Mutating a minibinder against a probable 2-phosphosulfolactate phosphatase

The target is a probable 2-phosphosulfolactate phosphatase from unclassified Elusimicrobiota.

Target sequence: MSVACEPLEARVWRGRGIVIDLFRFSNTVCALLKSGRRDVRVYAGPAHAAAVKALENGSDLFSEINFPPEVEKYDNSPYLALHACDASRPALIVTNSGSPAVMSLVRAEEILVGCFANMPFVARYCRKNPMDTLIVPACLSYDRGHVEDFICARALADAIEGRDSFLAAVEEIQKSGRVLDFMAGRLETGKKDVELILKNGTMDVVPKVRLSGVHGIVENAVCKD

Starting binder sequence: GIHDNYDDEDPSDVDLDGIYASADADRAKVWLFYEKDEDGRDVLDVVLVYPDGEADVYTFRKR

Predicted structure:
């Protein structure tokens, strides 16, 4: 098991890939599954997501990417996904960092999504289903200054090996200044999102992505009827 | 459905007048997405959404 240092490692990886995008993609995906959505799809870029949204009346689009004003969407917010949405509708998600990172794992045997909220459940899943595992901080392909992805990736690696470094990881993220940087310009939803994001074991889902053409289909690897 | 159209040309060389003229004739919505790929290269996506429930996605990548 290792943590990726370069984007190319994900593109060639053949084992299990676990994508971490702490602010916010990973948490939004967990929230979409936790809220009971049965149809969750990930896109590498905004164009196909926009086309699908236009043709598929009745789906919800989640993205922080700028879309034309007539394309209705929610912000990439785990709080909105849990509390402000109709979970009976299909969900489409496309983001700057996490969703391209997921879609880049084109050779992987298995693709999971991880964060603090589902960390104990991902760790348990990995121990029950042994496989060579690469943890992919989504910031590698976007902005390496998003150090929270690396910090969470190391905490997940520790959890898979039976060590608990969650509180130390949160302290390191707080000291990095990233929470303040993230919340700049996101005063209302940003605070509510951070409250969800910096908690451990609060979302008992393991998002597993199956690549299918221009999107990834998200399922809960731990089925709960 | 959605029809993908790819071209390995410099996005600055794309003939958008031809694409817009086709969209106007069919009364399509036209959306543009300007992106950078992981290597910092320019990508232009042009999305055409037609009244009949069809769509085209044109993707142009700088080589």

Every structure here is predicted, and every verdict on binding is computed from those models rather than measured.

Design 1 changes the starting binder's Asn5 to His, at a strand 1 position with no steady target contact. Is binding preserved in this variant?

Result: Preserved and greatly improved, according to the prediction. His5 makes no steady contact either, so the contacts do not explain the gain. This design becomes the template, the best binder so far, on which further mutations are made.

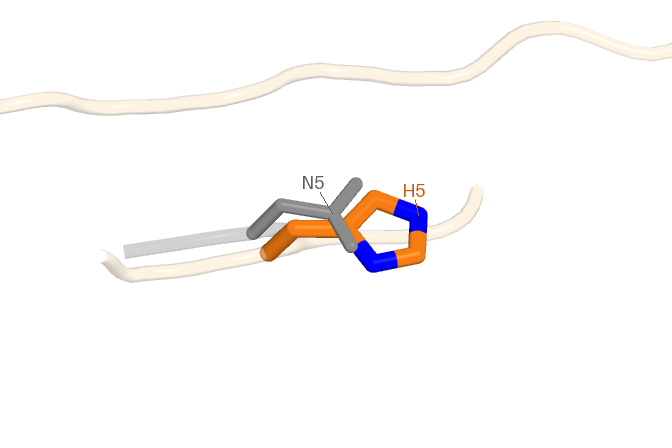
Binder Asn5 to His, with the old side chain gray and the new one orange; target residues, blue in close-ups, are too distant to appear here. Here and below, any dashes link polar atoms that lie close in one sampled model; the text counts only contacts that most of the models share.

Design 2 combines Asp7 to Tyr in strand 1 with Val57 to Ile and Tyr58 to Arg in strand 4. Only Val57 has a steady partner, the target's His48. Could these mutations weaken the interaction?

Result: Unlikely; they are predicted to strengthen it. Ile57 reaches target Ala47 and Ala51 as well as His48, while Tyr7 and Arg58 make no steady contact and binder Glu38 loses its salt bridge to target Arg11. An extra methyl group may suit the small helical alanines, but no single mutation can be credited. All three join His5 in the new template.

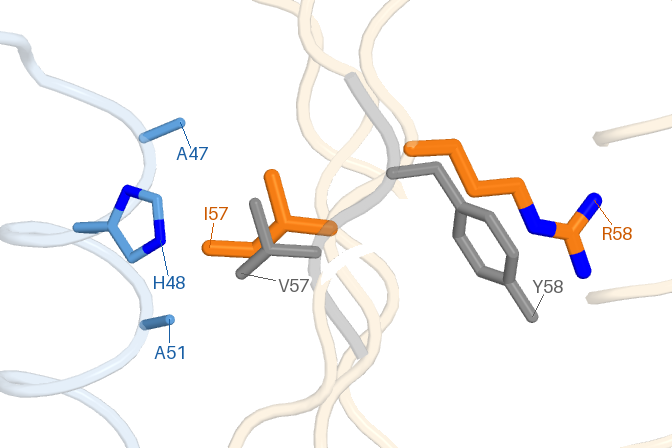
Binder Val57 to Ile and Tyr58 to Arg, with target Ala47, His48 and Ala51.

Design 3 changes Glu35 to Ser in strand 2, where the glutamate rests against target Pro46. Is this likely to harm binding?

Result: No, it is predicted to be neutral. Ser35 has no steady target contact, which suggests that this position's touch on the proline contributes little. The template keeps Glu35.

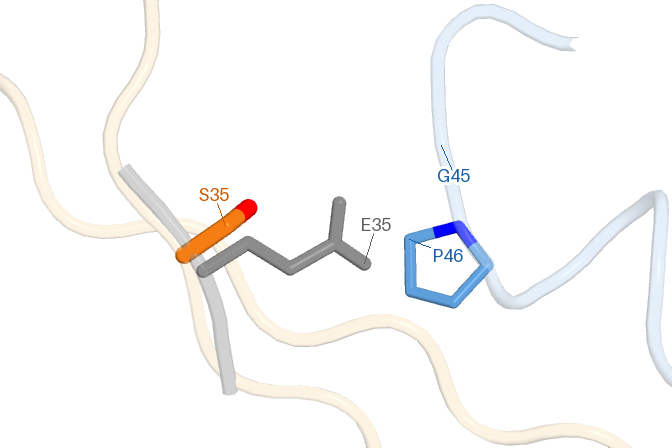
Binder Glu35 to Ser, with target Gly45 and Pro46.

Design 4 makes Glu35 to Tyr, Glu38 to Trp and Glu54 to Asn. Glu35 meets target Pro46, Glu38 in a loop grazes target Arg11, and Glu54 in strand 4 brushes target Leu55. Is this variant a poorer binder than the template?

Result: No, it is modelled as roughly equivalent, and the template stands. Tyr35 and Asn54 keep their predecessors' contacts. Trp38 lies against a new target patch that includes Pro7, Arg11, Ala101 and Val136, and hydrogen bonds to Ser104, Ser141 and the Pro7 backbone. Binder Asp37 and Asp39 add polar contacts too. However, binder Val47 and Ile57 lose target Ala51, and binder Val49 loses target Ala54, so losses along the helix may cancel the loop's gains.

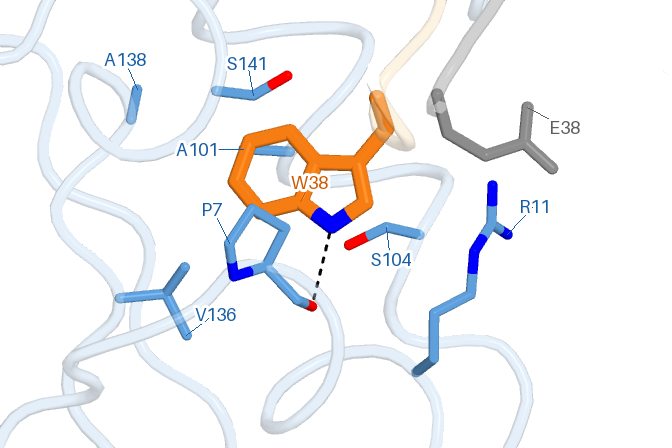
Binder Glu38 to Trp, with target Pro7, Arg11, Ala101, Ser104, Val136, Ala138 and Ser141.

Design 5 makes Tyr7 to Phe, Asp10 to Ala and Ile57 to Val. Tyr7 and the loop residue Asp10 have no steady target partners, while Ile57 covers target Ala47, His48 and Ala51. For binding, is this an upgrade or a downgrade?

Result: A large predicted downgrade. Phe7 and Ala10 stay off the interface. Val57 loses target Ala51, which binder Ala55 picks up, and binder Ile2 comes away from target Ala51, Val52 and Leu55. Losing that hydrophobic cluster could account for the drop, though it is unclear which mutation causes it.

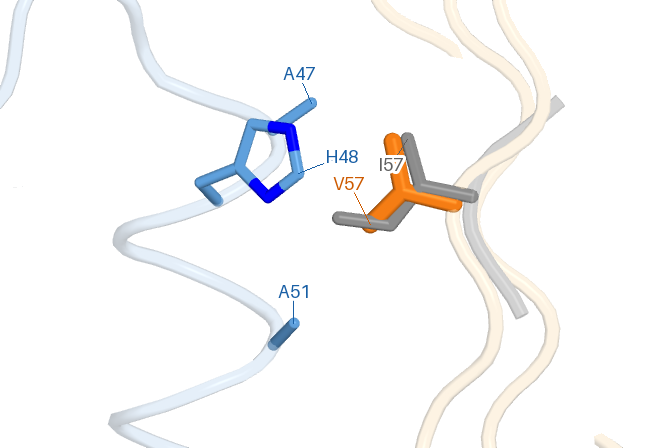
Binder Ile57 to Val, with target Ala47, His48 and Ala51.

Design 6 alters strand 2 with Lys29 to His, Phe33 to Ile and Glu35 to Trp. Lys29 forms a salt bridge with target Glu70, Phe33 nestles among target Pro46, Ala47, Ala50, Phe67 and Pro68, and Glu35 touches that same Pro46. Could these mutations boost binding?

Result: No, predicted binding falls sharply. His29 loses the salt bridge, Ile33 retains only target Pro46 and Phe67, and binder Trp31 loses its hydrogen bond to target Glu70. Trp35 lies against target Gly45 and Pro46, but the added contacts apparently cannot make up for a less well filled pocket and the missing polar links.

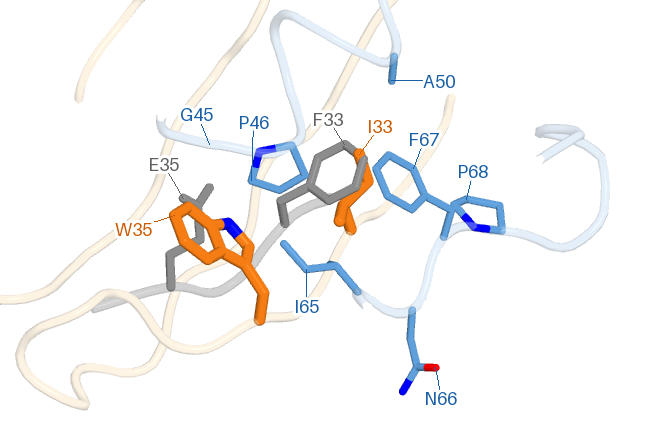
Binder Phe33 to Ile and Glu35 to Trp, with target residues including Gly45, Pro46, Ala50, Phe67 and Pro68.

Design 7 makes Lys29 to Asn, Trp31 to Thr and Ile57 to Trp. Lys29 pairs with target Glu70, and Ile57 sits on the target helix. Trp31, in strand 2, contacts target Ala50, Ala54, Pro68, Glu70 and Val71 and hydrogen bonds to the glutamate. Is binding preserved?

Result: No, it is predicted to be greatly reduced. The binder cannot be placed reliably, so its new contacts are unknown. Threonine probably cannot fill the space left by the indole ring, and Trp57 may crowd the helix, but the effects cannot be separated.

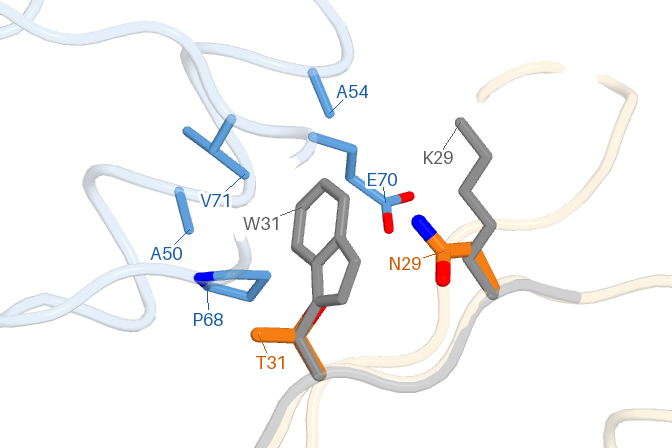
Binder Trp31 to Thr and Lys29 to Asn, overlaid on the template's pose, with target Ala50, Ala54, Pro68, Glu70 and Val71.

Design 8 makes Gly1 to Leu, Ile2 to Thr and Ile57 to Leu. In strand 1, Gly1 skims target Leu55 and Ile2 presses against target Ala51, Val52 and Leu55. Ile57 meets Ala47, His48 and Ala51 of the same helix. Could these mutations weaken the interaction?

Result: Yes, they are expected to weaken it severely. Neither Leu1 nor Thr2 holds a steady contact, and Leu57 cedes target Ala51 to binder Ala55. A smaller, more polar residue at position 2 and a different branching pattern at 57 may both loosen the fit.

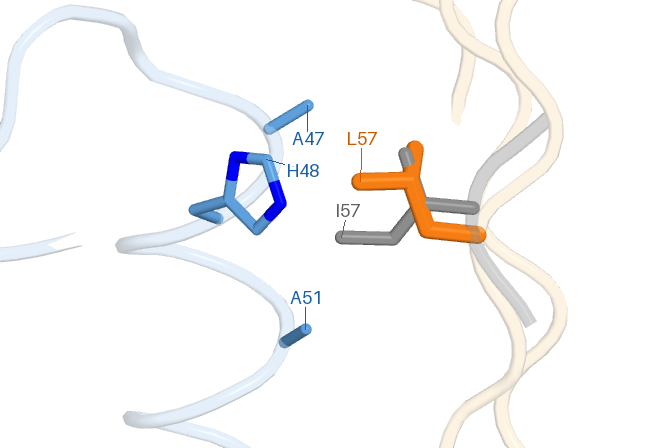
Binder Ile57 to Leu, with target Ala47, His48 and Ala51.

Design 9 makes Glu38 to Arg, Ala55 to Leu and Ile57 to Pro. Glu38 only just reaches target Arg11. In strand 4, Ala55 leans on target Leu55, and Ile57 on target Ala47, His48 and Ala51. Is this combination likely to be harmful?

Result: Yes, it is predicted to be very harmful, and no dependable bound arrangement emerges. Proline lacks the backbone NH used in strand pairing and may distort the sheet. A bulkier residue 55, or a positive charge near target Arg11, could also contribute.

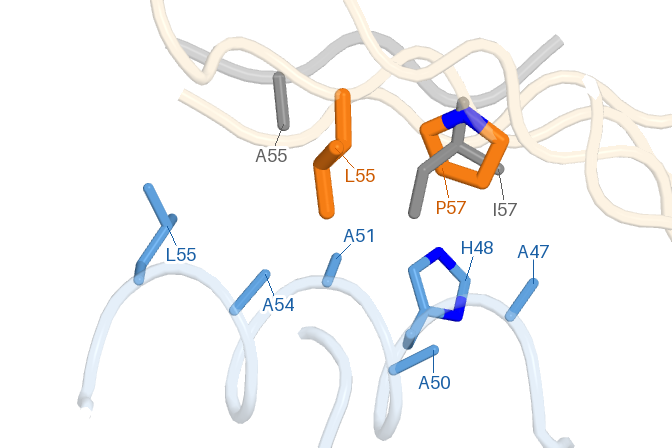
Binder Ile57 to Pro and Ala55 to Leu, with target Ala47, His48, Ala50, Ala51, Ala54 and Leu55.

Design 10 changes only Ile2 to Thr, replacing the side chain that covers target Ala51, Val52 and Leu55. Is this variant a poorer binder than the template?

Result: Yes, it is computed to be poorer. Thr2 makes only glancing contact with target His48, Ala51 and Leu55. Threonine keeps isoleucine's branching near the backbone but is shorter and bears a hydroxyl, so this patch seems to need a larger nonpolar surface.

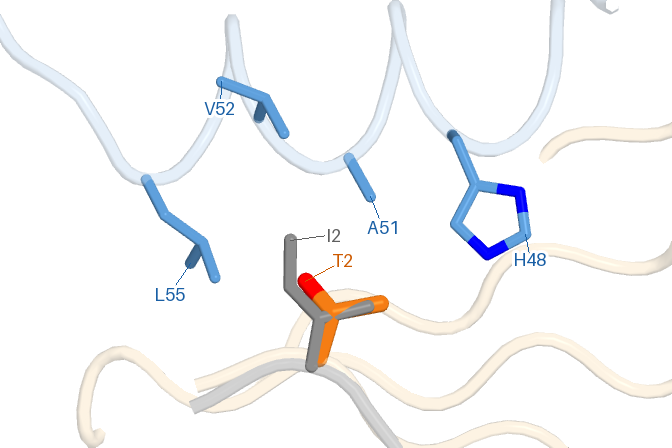
Binder Ile2 to Thr, with target His48, Ala51, Val52 and Leu55.

Design 11 changes Ile57 to Met, opposite target Ala47, His48 and Ala51, all of which the isoleucine touches. Is this an upgrade or a downgrade?

Result: A predicted downgrade. Met57 keeps target Ala47 and His48 but misses Ala51. That contact need not be the cause: methionine is also more flexible and lacks the beta branching that suits a strand.

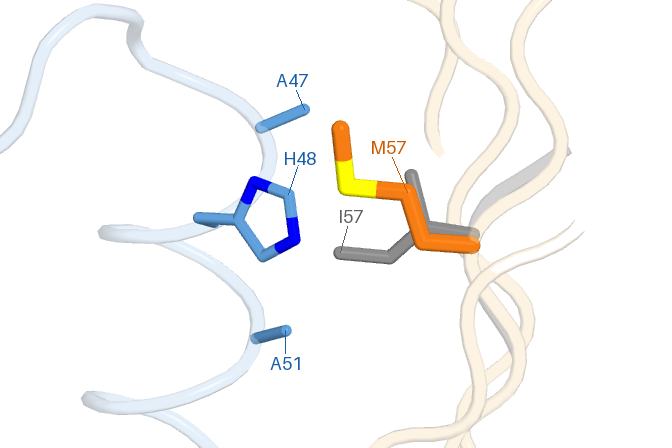
Binder Ile57 to Met, with target Ala47, His48 and Ala51.

Design 12 makes Lys29 to Arg, Asp45 to Trp and Val49 to Ile. Lys29 bridges to target Glu70, while Asp45 and Val49 in strand 3 touch target Ala47 and Ala54, respectively. Could these larger side chains boost binding?

Result: No, they are expected to reduce it. Trp45 adds target His48 and Ile49 adds target Ala51, but Arg29 loses the salt bridge despite keeping the charge, and merely grazes target Ala54. The lost ion pair or the extra bulk may be responsible.

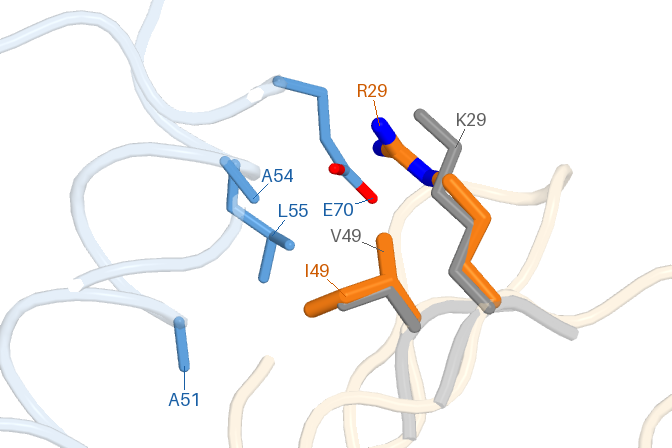
Binder Val49 to Ile and Lys29 to Arg, with target Ala51, Ala54, Leu55 and Glu70.

Design 13 changes Glu54 to Val, at a position in faint contact with target Leu55. Is binding preserved?

Result: Yes, predicted binding is essentially preserved. Val54 is just as peripheral, which probably explains why removing the charge matters little. The template keeps Glu54.

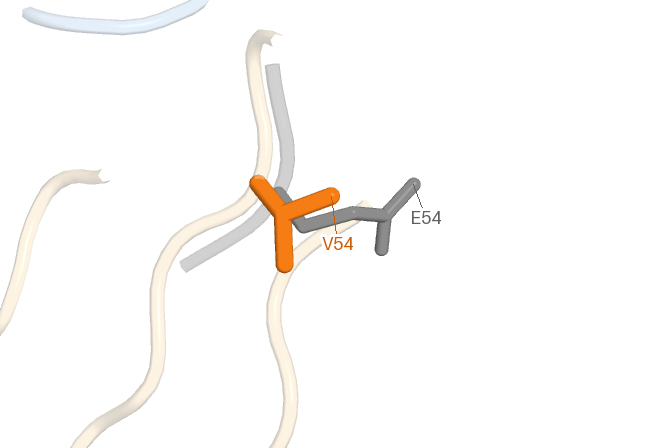
Binder Glu54 to Val, with no target residue near enough to show.

Design 14 changes Ile57 to Val alone, trimming the side chain that spans target Ala47, His48 and Ala51. Could this weaken the interaction?

Result: Unlikely; modelled binding stays similar, and the template is retained. Val57 touches only target His48, so this position's alanine contacts appear dispensable. The gain in design 2 and the loss in design 5 therefore probably involve their other mutations.

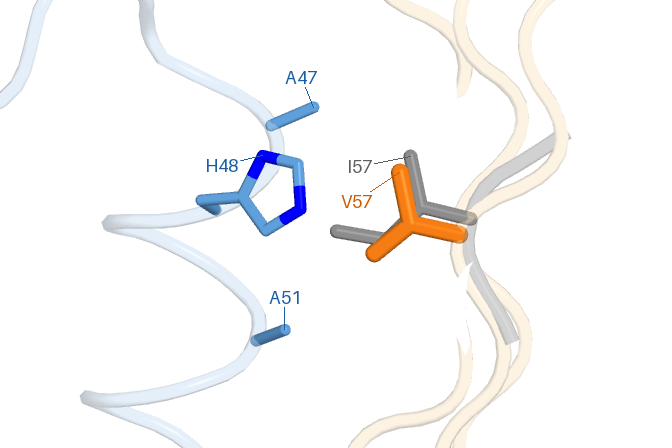
Binder Ile57 to Val, with target Ala47, His48 and Ala51.

Design 15 makes Lys29 to Met, Ala55 to Ser and Ile57 to Val. Lys29 pairs with target Glu70, Ala55 meets target Leu55, and Ile57 lies on the helix around target His48. Is this likely to harm binding?

Result: Yes, harm is predicted. Met29 hardly reaches target Glu70, Ser55 only brushes target Ala51, and Val57 keeps just target His48. Binder Trp31 also loses its packing and hydrogen bond with target Glu70. Since Val57 alone is tolerated, the lost charge at 29 and the added hydroxyl at 55 are the likelier causes.

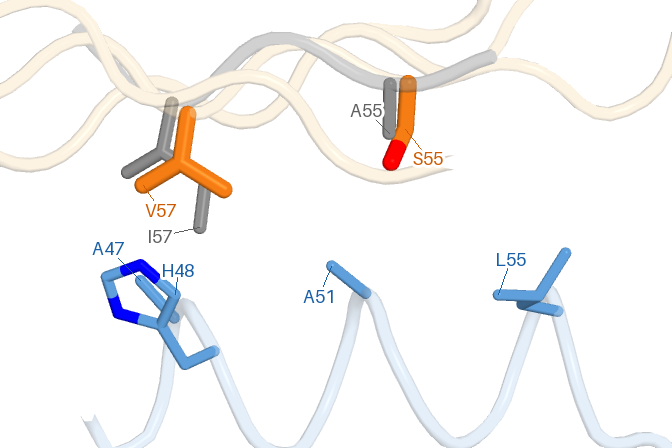
Binder Ile57 to Val and Ala55 to Ser, with target Ala47, His48, Ala51 and Leu55.

Design 16 changes Ile2 to Ser, where the isoleucine rests on target Ala51, Val52 and Leu55. Is this variant a poorer binder than the template?

Result: Yes, far poorer in the prediction. Ser2 has no steady contact, and target Ala51 loses binder Val47 while gaining binder Ala55. Serine offers even less nonpolar surface than threonine and fares worse, supporting the idea that Ile2 is a hydrophobic anchor.

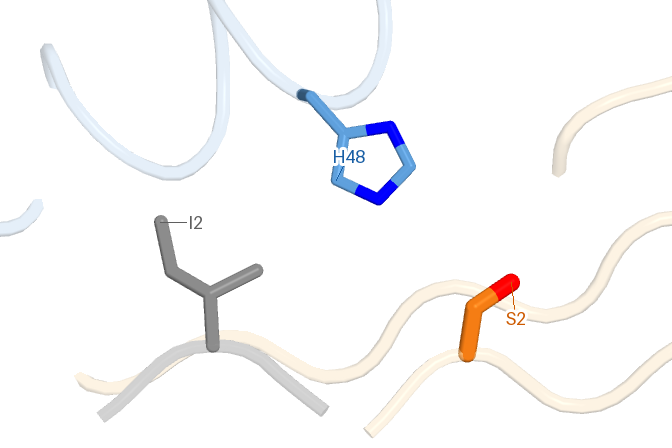
Binder Ile2 to Ser, with the template overlaid on the new pose and target His48 shown.

Design 17 makes Lys29 to Asn, Phe33 to Trp and Ile57 to Leu. Lys29 holds target Glu70, Phe33 sits among target Pro46, Ala47, Ala50, Phe67 and Pro68, and Ile57 covers target Ala47, His48 and Ala51. Is this an upgrade or a downgrade?

Result: A steep predicted downgrade. Trp33 keeps the phenylalanine's partners and adds a hydrogen bond to the backbone of target Asn66, while binder Glu38 settles against target Arg11. However, Asn29 loses the salt bridge and Leu57 misses target Ala51. The changes at 29 and 57 may outweigh any benefit, although Trp33 could itself be unfavorable.

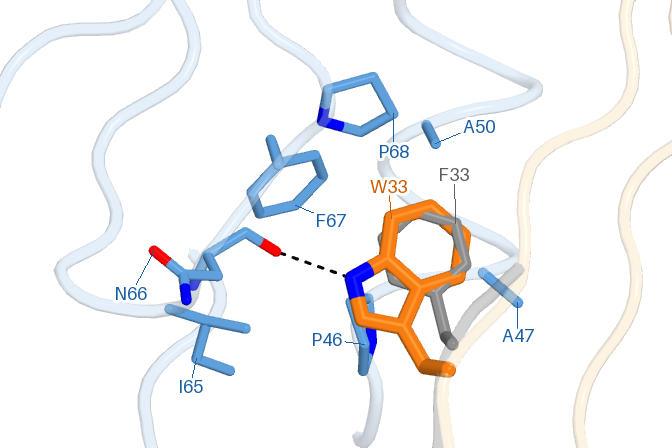
Binder Phe33 to Trp, with target Pro46, Ala47, Ala50, Ile65, Asn66, Phe67 and Pro68.

The best overall is design 2, carrying Asn5 to His, Asp7 to Tyr, Val57 to Ile and Tyr58 to Arg. It is predicted to bind far better than the starting binder, and its interface is modelled with confidence.

Final binder sequence: GIHDHYYDEDPSDVDLDGIYASADADRAKVWLFYEKDEDGRDVLDVVLVYPDGEADIRTFRKR

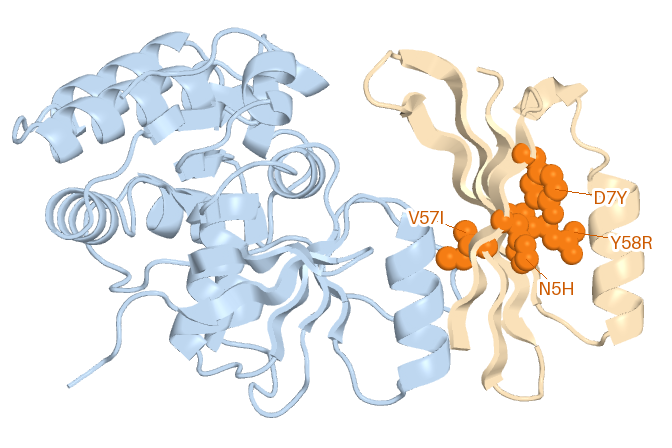
The final complex, with the target pale blue, the binder pale orange and the side chains that differ from the start as orange spheres.

The predictions favor a binder that lays a largely nonpolar sheet across the target helix from Pro46 to Leu55 and the loop from Phe67 to Val71. The clearest requirement is a substantial hydrophobic side chain at binder position 2, such as isoleucine. They also favor keeping aromatic Trp31 and Phe33 between helix and loop, and Lys29 paired with target Glu70, although that evidence comes from combined mutations. Compact Val47, Val49 and Ala55 complete the binder's face, along with beta-branched isoleucine or valine at 57. His5 is worth keeping, as are Tyr7 and Arg58 on less direct evidence, though none has a steady target contact.

Binder positions 35 and 54 tolerate some change. The predictions discourage small polar residues at 2, methionine at 57, and combinations that put leucine, tryptophan or proline at 57, shrink the aromatic residues or break the links to target Glu70. Extra contacts elsewhere bring no predicted gain in these designs when the existing interface gives way.